User: The target is thioredoxin from Campylobacter: MKLKSLIIACLLIFMYGCSKNDKSEDTTPISSSMSENYDRSFTLTLNDGKNLNMQRNSEGFDIEDNNKAVLFTFFTTWCPPCKAEIPHLVSLQDKFKNELRIIGVLMEERTADEISEFIKMYNINYRVAYGESNFFFAKALGEVVGIPYSVLYYPNGKYATHYIGLVPEEMLESDIKKVIS

The starting binder is: QLEEYLRVMQRLQREMQFLIREYQRIMRELRRQGASPEALDRVDELFSREYQRVHDKREQNLREFMEWARQQQ

Advisor: Nothing here is measured; all structures and effects on binding are computed predictions.

User: The first step is p.Arg31Tyr, in the binder's first helix. Arg31 hydrogen-bonds to the backbone of target Glu109, near the like-charged target Arg110. Would ordering this give me a better binder?

Advisor: No, a far worse one is predicted, so the start remains the running best. The variant has no reliable pose to inspect, but a rigid, neutral ring may suit this charged patch poorly.

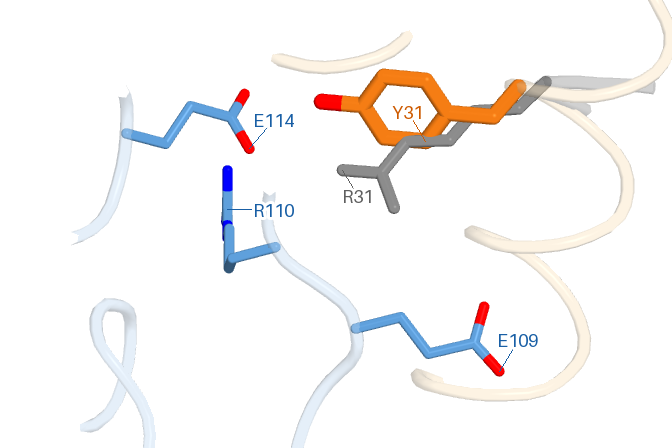
The p.Arg31Tyr edit, overlaid on the earlier pose, shows the old side chain in gray, the new in orange, and target Glu109, Arg110 and Glu114 in blue. Only one of the repeated predictions is pictured each time, with dashes for its possible hydrogen bonds; the discussion ignores those that don't recur across predictions.

User: In the binder's second helix, Arg58 rests against target Ile164 and hydrogen-bonds to its backbone. Does p.Arg58Phe undermine what the running best does well?

Advisor: No, it is predicted to build on it, and becomes the running best. Phe58 loses the hydrogen bond but keeps the packing, probably matching the nonpolar isoleucine better. The pose also shifts, moving binder Gln24 from target Phe135 to Glu108 and Glu109.

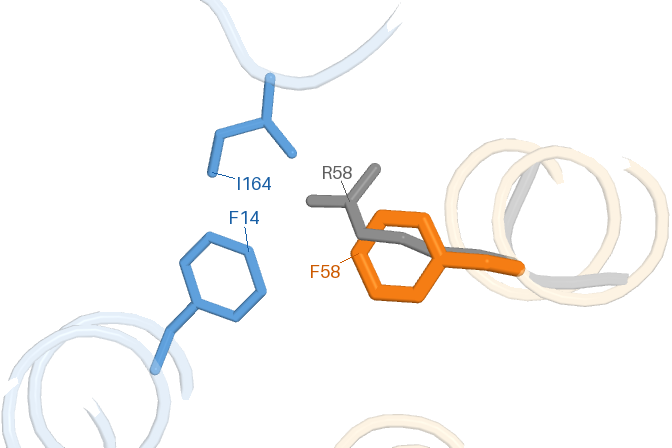
The p.Arg58Phe edit is shown with target Phe14 and Ile164.

User: Tyr51, in the binder's second helix, lies against target Trp78, Cys79, Pro81 and Ile147, and hydrogen-bonds to the Ile147 backbone. Would p.Tyr51Leu bind any differently?

Advisor: Yes, far more weakly in the prediction, so it is dropped. No dependable pose emerges. Leucine is shorter and has no hydroxyl, so it probably neither fills the site nor replaces the hydrogen bond.

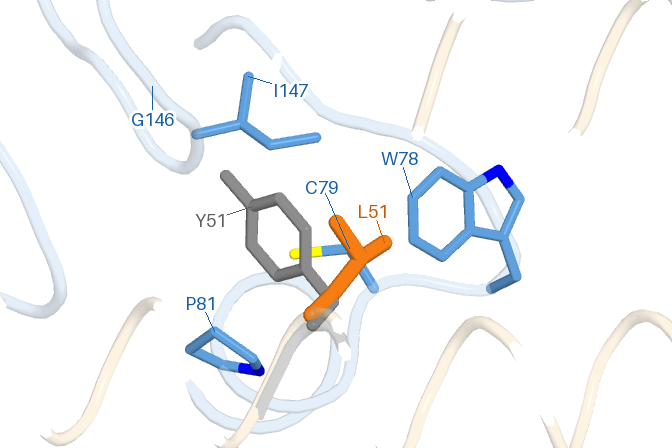
The p.Tyr51Leu edit is overlaid on the earlier pose beside target Trp78, Cys79, Pro81 and Ile147.

User: Binder Leu6, in the first helix, makes no consistent target contact. Is p.Leu6Ile harmful or helpful?

Advisor: Neither; it is modelled as roughly neutral, and Leu6 stays. Isoleucine is similarly unengaged, which may explain that, although the pose moves and binder Gln17 gains a hydrogen bond to target Glu143.

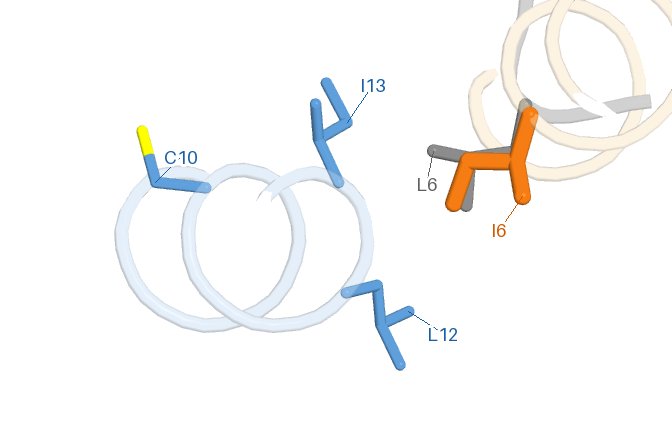
The p.Leu6Ile edit is shown with target Cys10, Leu12 and Ile13.

User: Binder Tyr23, in the first helix, leans on target Trp78 and hydrogen-bonds to target Arg110. Is binding diminished with p.Tyr23His?

Advisor: No, predicted binding is enhanced, and the edit is kept. His23 gives up the Arg110 bond but both touches and hydrogen-bonds to Trp78. In the shifted pose, target Glu143 gains a hydrogen bond from binder Gln17 and a salt bridge from binder Arg21, while binder Gln24 loses its recent contacts. The smaller ring may let the helix settle more favorably.

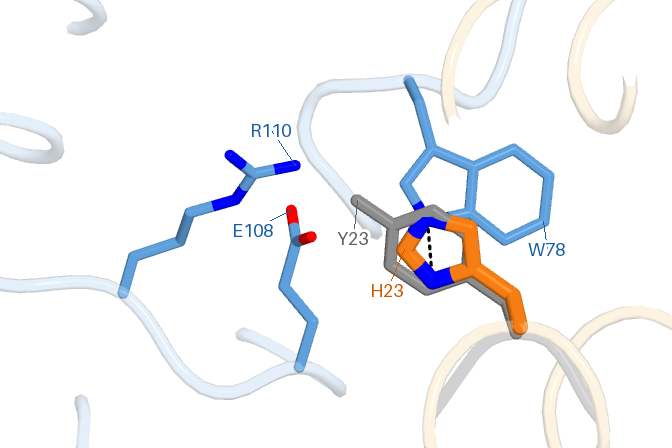
The p.Tyr23His edit is shown with target Trp78, Glu108 and Arg110.

User: In the binder's second helix, Phe47, Gln52 and His55 touch target Trp78, Pro80 and Pro81, respectively. Verdict on combining p.Phe47Trp, p.Gln52Met and p.His55Met?

Advisor: Detrimental in the prediction, so none is kept. Trp47 and Met52 retain their partners, while Met55 only grazes target Pro81, Ile147 and Pro148. Looser packing there could be responsible, but this step cannot separate the edits.

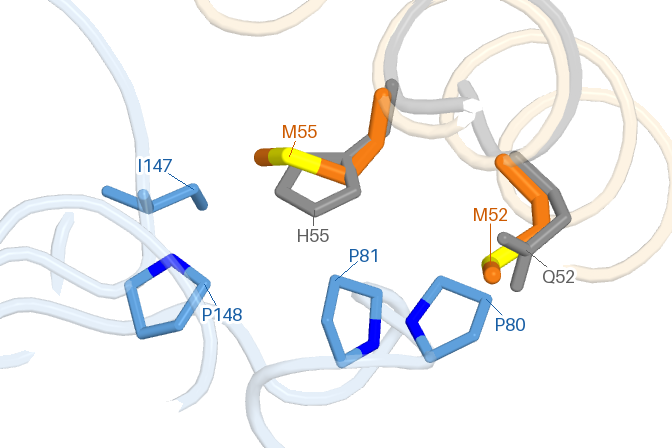
The p.His55Met and p.Gln52Met edits are shown with target Pro80, Pro81, Ile147 and Pro148.

User: Binder Phe58 sits against target Ile164. Would ordering p.Phe58Tyr give me a better binder?

Advisor: No, an equivalent one is expected, and Phe58 stays. Tyrosine meets Ile164 too, despite a change in pose, suggesting that the hydroxyl adds little.

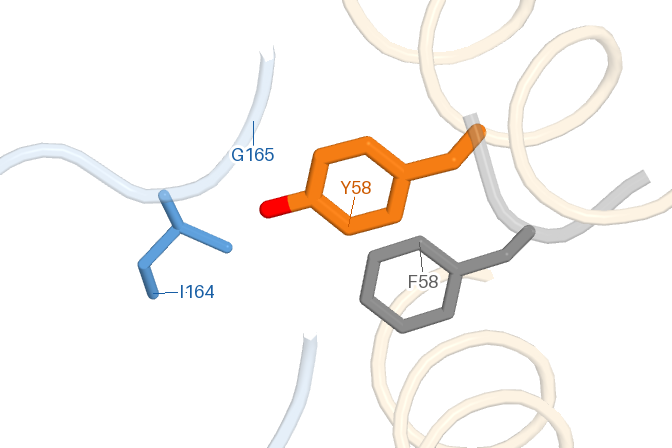
The p.Phe58Tyr edit is shown with target Ile164 and Gly165.

User: In the binder's second helix, Leu46 has no regular target partner, while Ser48 hydrogen-bonds to the backbone of target Trp78 and touches target Pro80. Does p.Leu46Ile with p.Ser48Gly undermine the running best?

Advisor: No, the pair is predicted to build on it, and both carry forward. Ile46 remains unengaged and Gly48 only brushes Trp78 and Pro80. The contacts don't explain the gain, and neither edit can take sole credit.

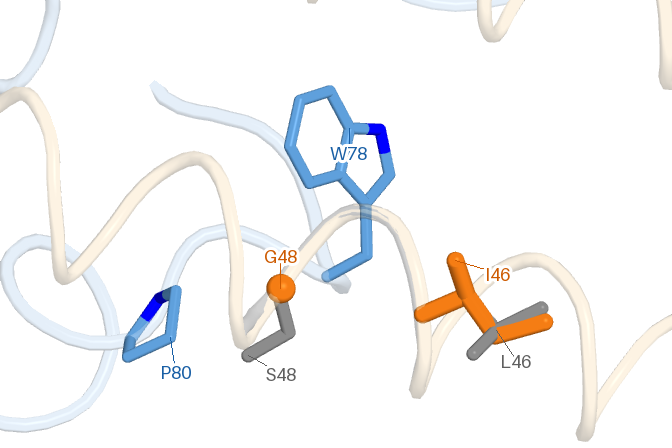
The p.Ser48Gly and p.Leu46Ile edits are shown with target Trp78 and Pro80.

User: Binder Gln13, in the first helix, now touches target Val145. Would p.Gln13Phe bind any differently?

Advisor: No, predicted binding is essentially unchanged, so the running best stands. The ring reaches target Phe14, Val145 and Ile164. As the pose shifts, binder Gln10 also meets Phe14, but binder Gln17 loses a backbone hydrogen bond with Val145, perhaps cancelling the gains.

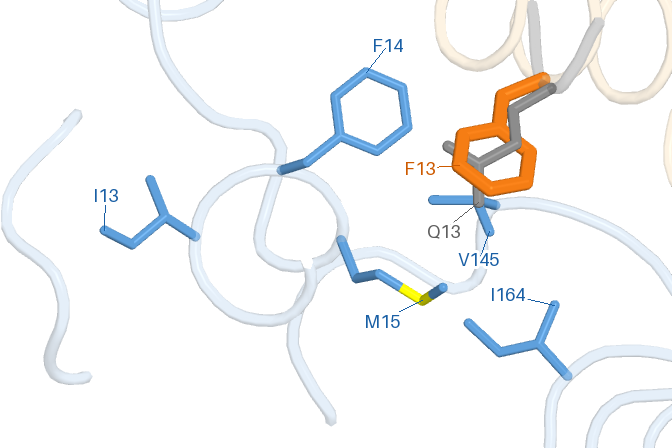
The p.Gln13Phe edit is shown with target Phe14, Val145 and Ile164.

User: Gln1, at the binder's nonhelical tip, has no lasting target contact. Is p.Gln1Met harmful or helpful?

Advisor: Neither; the computed effect is roughly neutral, and the running best stands. The pose moves, but methionine finds no partner either, probably being too far away.

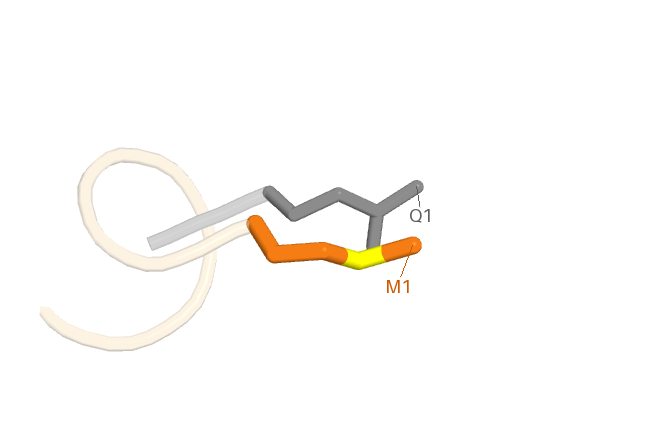
The p.Gln1Met edit is shown with no target residue near enough to draw.

User: The next step combines p.Gln1Met, p.Gln13Phe and p.His55Phe. Binder Gln1 is free, Gln13 touches target Val145, and His55 touches target Pro81. Is binding diminished?

Advisor: No, it is predicted to be enhanced, and all three carry forward. Met1 stays free, Phe13 meets target Val145 and Ile164, and Phe55 nestles among target Pro81, Pro148, Gly165 and Leu166. The pose shifts, and binder Gln17 again loses its backbone bond. Since the other two edits are neutral alone, Phe55 filling this nonpolar patch is the likeliest cause, though a joint effect remains possible.

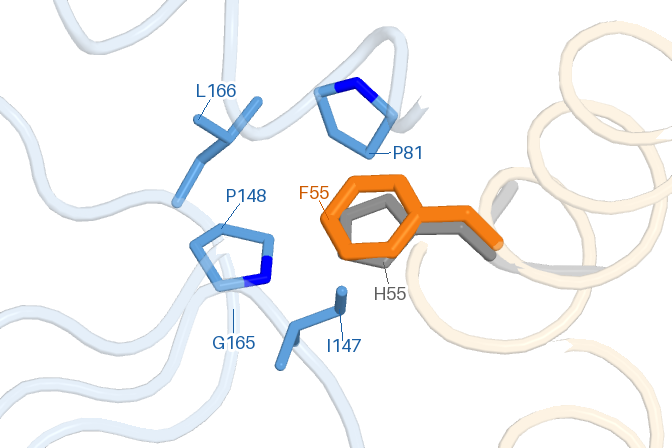
The p.His55Phe edit is shown with target Pro81, Pro148, Gly165 and Leu166.

User: Binder Arg31, still near target Arg110, now forms a salt bridge with target Glu114. Binder Tyr51 retains its packing and its bond to target Ile147. Verdict on p.Arg31Glu with p.Tyr51Ile?

Advisor: Severely detrimental in the prediction, so both are dropped. The variant cannot be placed with confidence. Glutamate may repel Glu114, and isoleucine lacks tyrosine's ring and hydroxyl; either or both could be responsible.

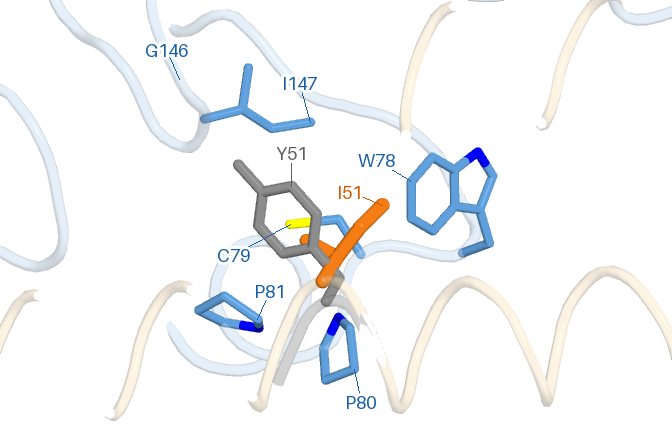
The p.Tyr51Ile edit is overlaid on the earlier pose beside target Trp78, Cys79, Pro81 and Ile147.

User: Binder Phe47 rests on target Trp78. Would ordering p.Phe47Trp alone give me a better binder?

Advisor: No, an equivalent one is predicted, so Phe47 stays. The larger ring keeps the same partner, apparently adding nothing. That points to one or both methionines in the sixth step's loss, although the surrounding design differs.

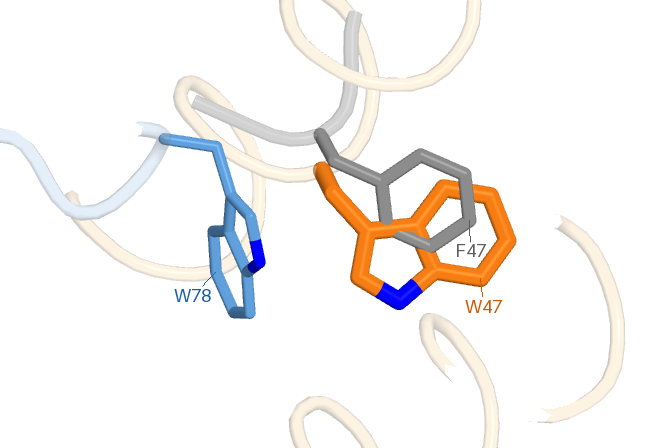
The p.Phe47Trp edit is shown with target Trp78.

User: In the binder's first helix, Tyr5 makes no consistent target contact, while Arg31 pairs with target Glu114. Does p.Tyr5Ser with p.Arg31Lys undermine the running best?

Advisor: Yes, the pair is predicted to undermine it and is dropped. Ser5 remains unengaged, and Lys31 only skims target Glu109 and Glu114. Charge alone may not replace arginine's reach and forked tip, though an effect of Ser5 on the helix cannot be excluded.

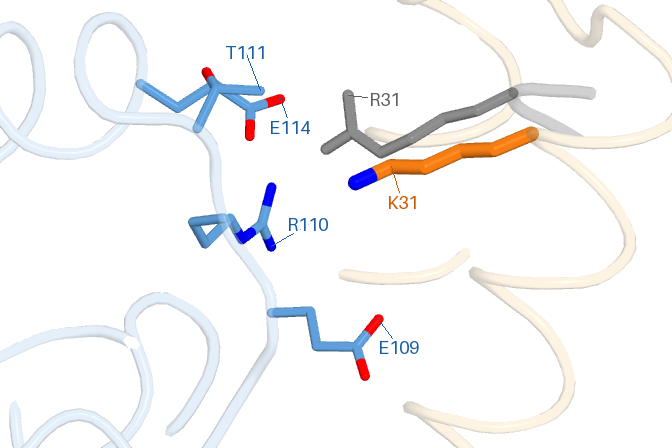
The p.Arg31Lys edit is shown with target Glu109, Arg110 and Glu114.

User: In the binder's first helix, Gln10 has no regular partner and Leu19 grazes target Trp78; in the second, Phe58 meets target Ile164. Would p.Gln10Ile, p.Leu19Val and p.Phe58Tyr together change binding?

Advisor: No, modelled binding is essentially the same, and none is kept. Ile10 stays free, Val19 settles against Trp78, and Tyr58 trades packing for a hydrogen bond to the Ile164 backbone. These changes may be minor or may offset one another.

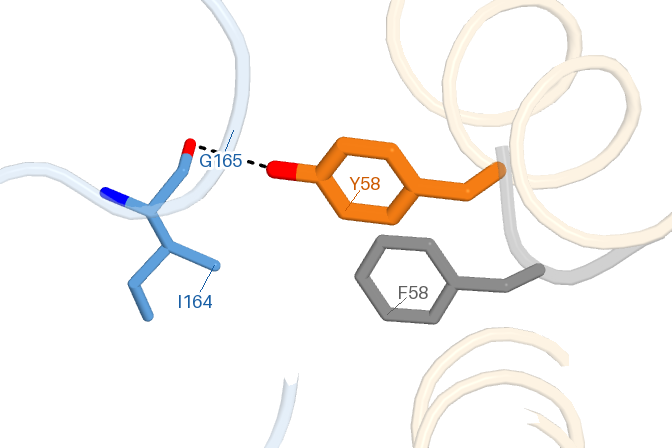
The p.Phe58Tyr edit is shown with target Ile164 and Gly165.

User: With binder Gln10 still lacking a partner, is p.Gln10Ser harmful or helpful?

Advisor: Neither; it is predicted to be roughly neutral, and Gln10 stays. Serine makes no lasting contact either, suggesting a tolerant position.

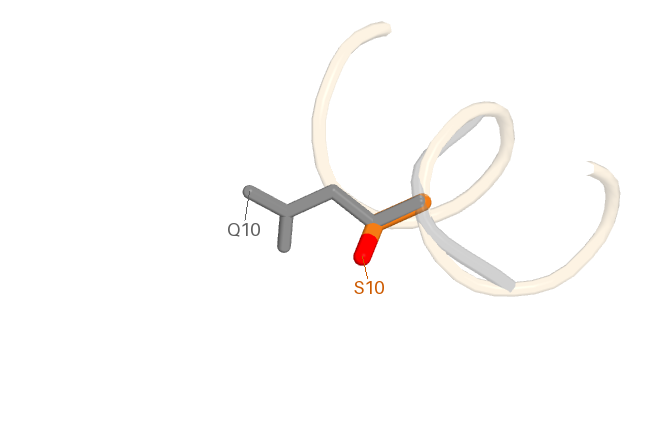
The p.Gln10Ser edit is shown with no target residue near enough to draw.

User: In the binder's first helix, Leu6 now touches target Phe14, and Arg28 forms a salt bridge with target Glu109. Is binding diminished with p.Leu6Tyr and p.Arg28Lys?

Advisor: No, predicted binding is undiminished but no better, so the running best stands. Tyr6 loses the Phe14 contact and Lys28 scarcely reaches Glu109, suggesting that neither original interaction is essential.

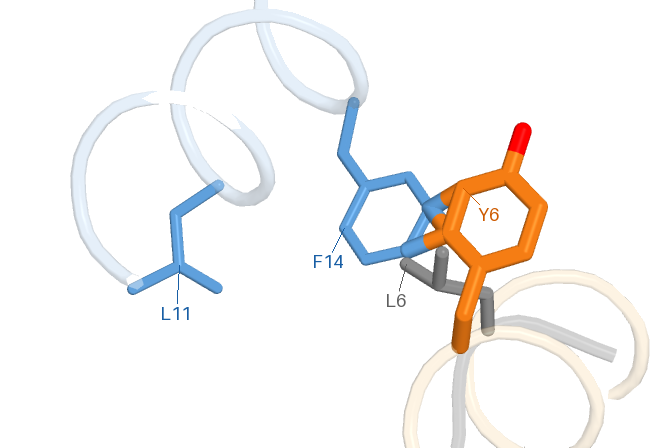
The p.Leu6Tyr edit is shown with target Leu11 and Phe14.

User: Which design is best overall?

Advisor: The one carrying p.Gln1Met, p.Gln13Phe, p.Tyr23His, p.Leu46Ile, p.Ser48Gly, p.His55Phe and p.Arg58Phe. It has a confidently modelled interface and is predicted to bind far better than the start: MLEEYLRVMQRLFREMQFLIREHQRIMRELRRQGASPEALDRVDEIFGREYQRVFDKFEQNLREFMEWARQQQ

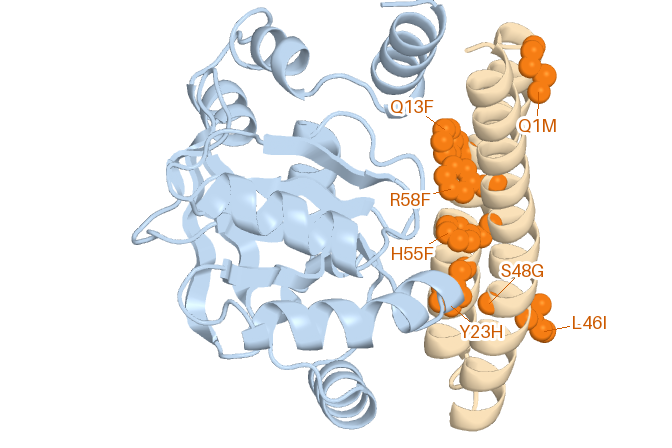
The whole final complex shows the target in pale blue and the binder in pale orange, with side chains that differ from the start as orange spheres.

User: What does this target want from a binder?

Advisor: The predictions favor a row of aromatic rings along the binder's second helix. Tyr51 is central, packing among target Trp78, Cys79, Pro81 and Ile147 while bonding to the Ile147 backbone. Around it, they favor phenylalanine or tryptophan at 47 against target Trp78, phenylalanine at 55 by target Pro81 and Pro148, and phenylalanine or tyrosine at 58 against target Ile164. Binder Ile46 and Gly48 are supported only as a pair.

On the first helix, they favor the small polar ring of His23 beside target Trp78 and the long, positive Arg31 near target Glu114, with binder Gln17 and Arg21 engaging target Glu143. Binder positions 1, 6, 10 and 13 appear tolerant of the edits tried. The predictions argue against replacing Tyr51 with an aliphatic side chain or giving up Arg31, and, less certainly, against methionines at 52 and 55 together.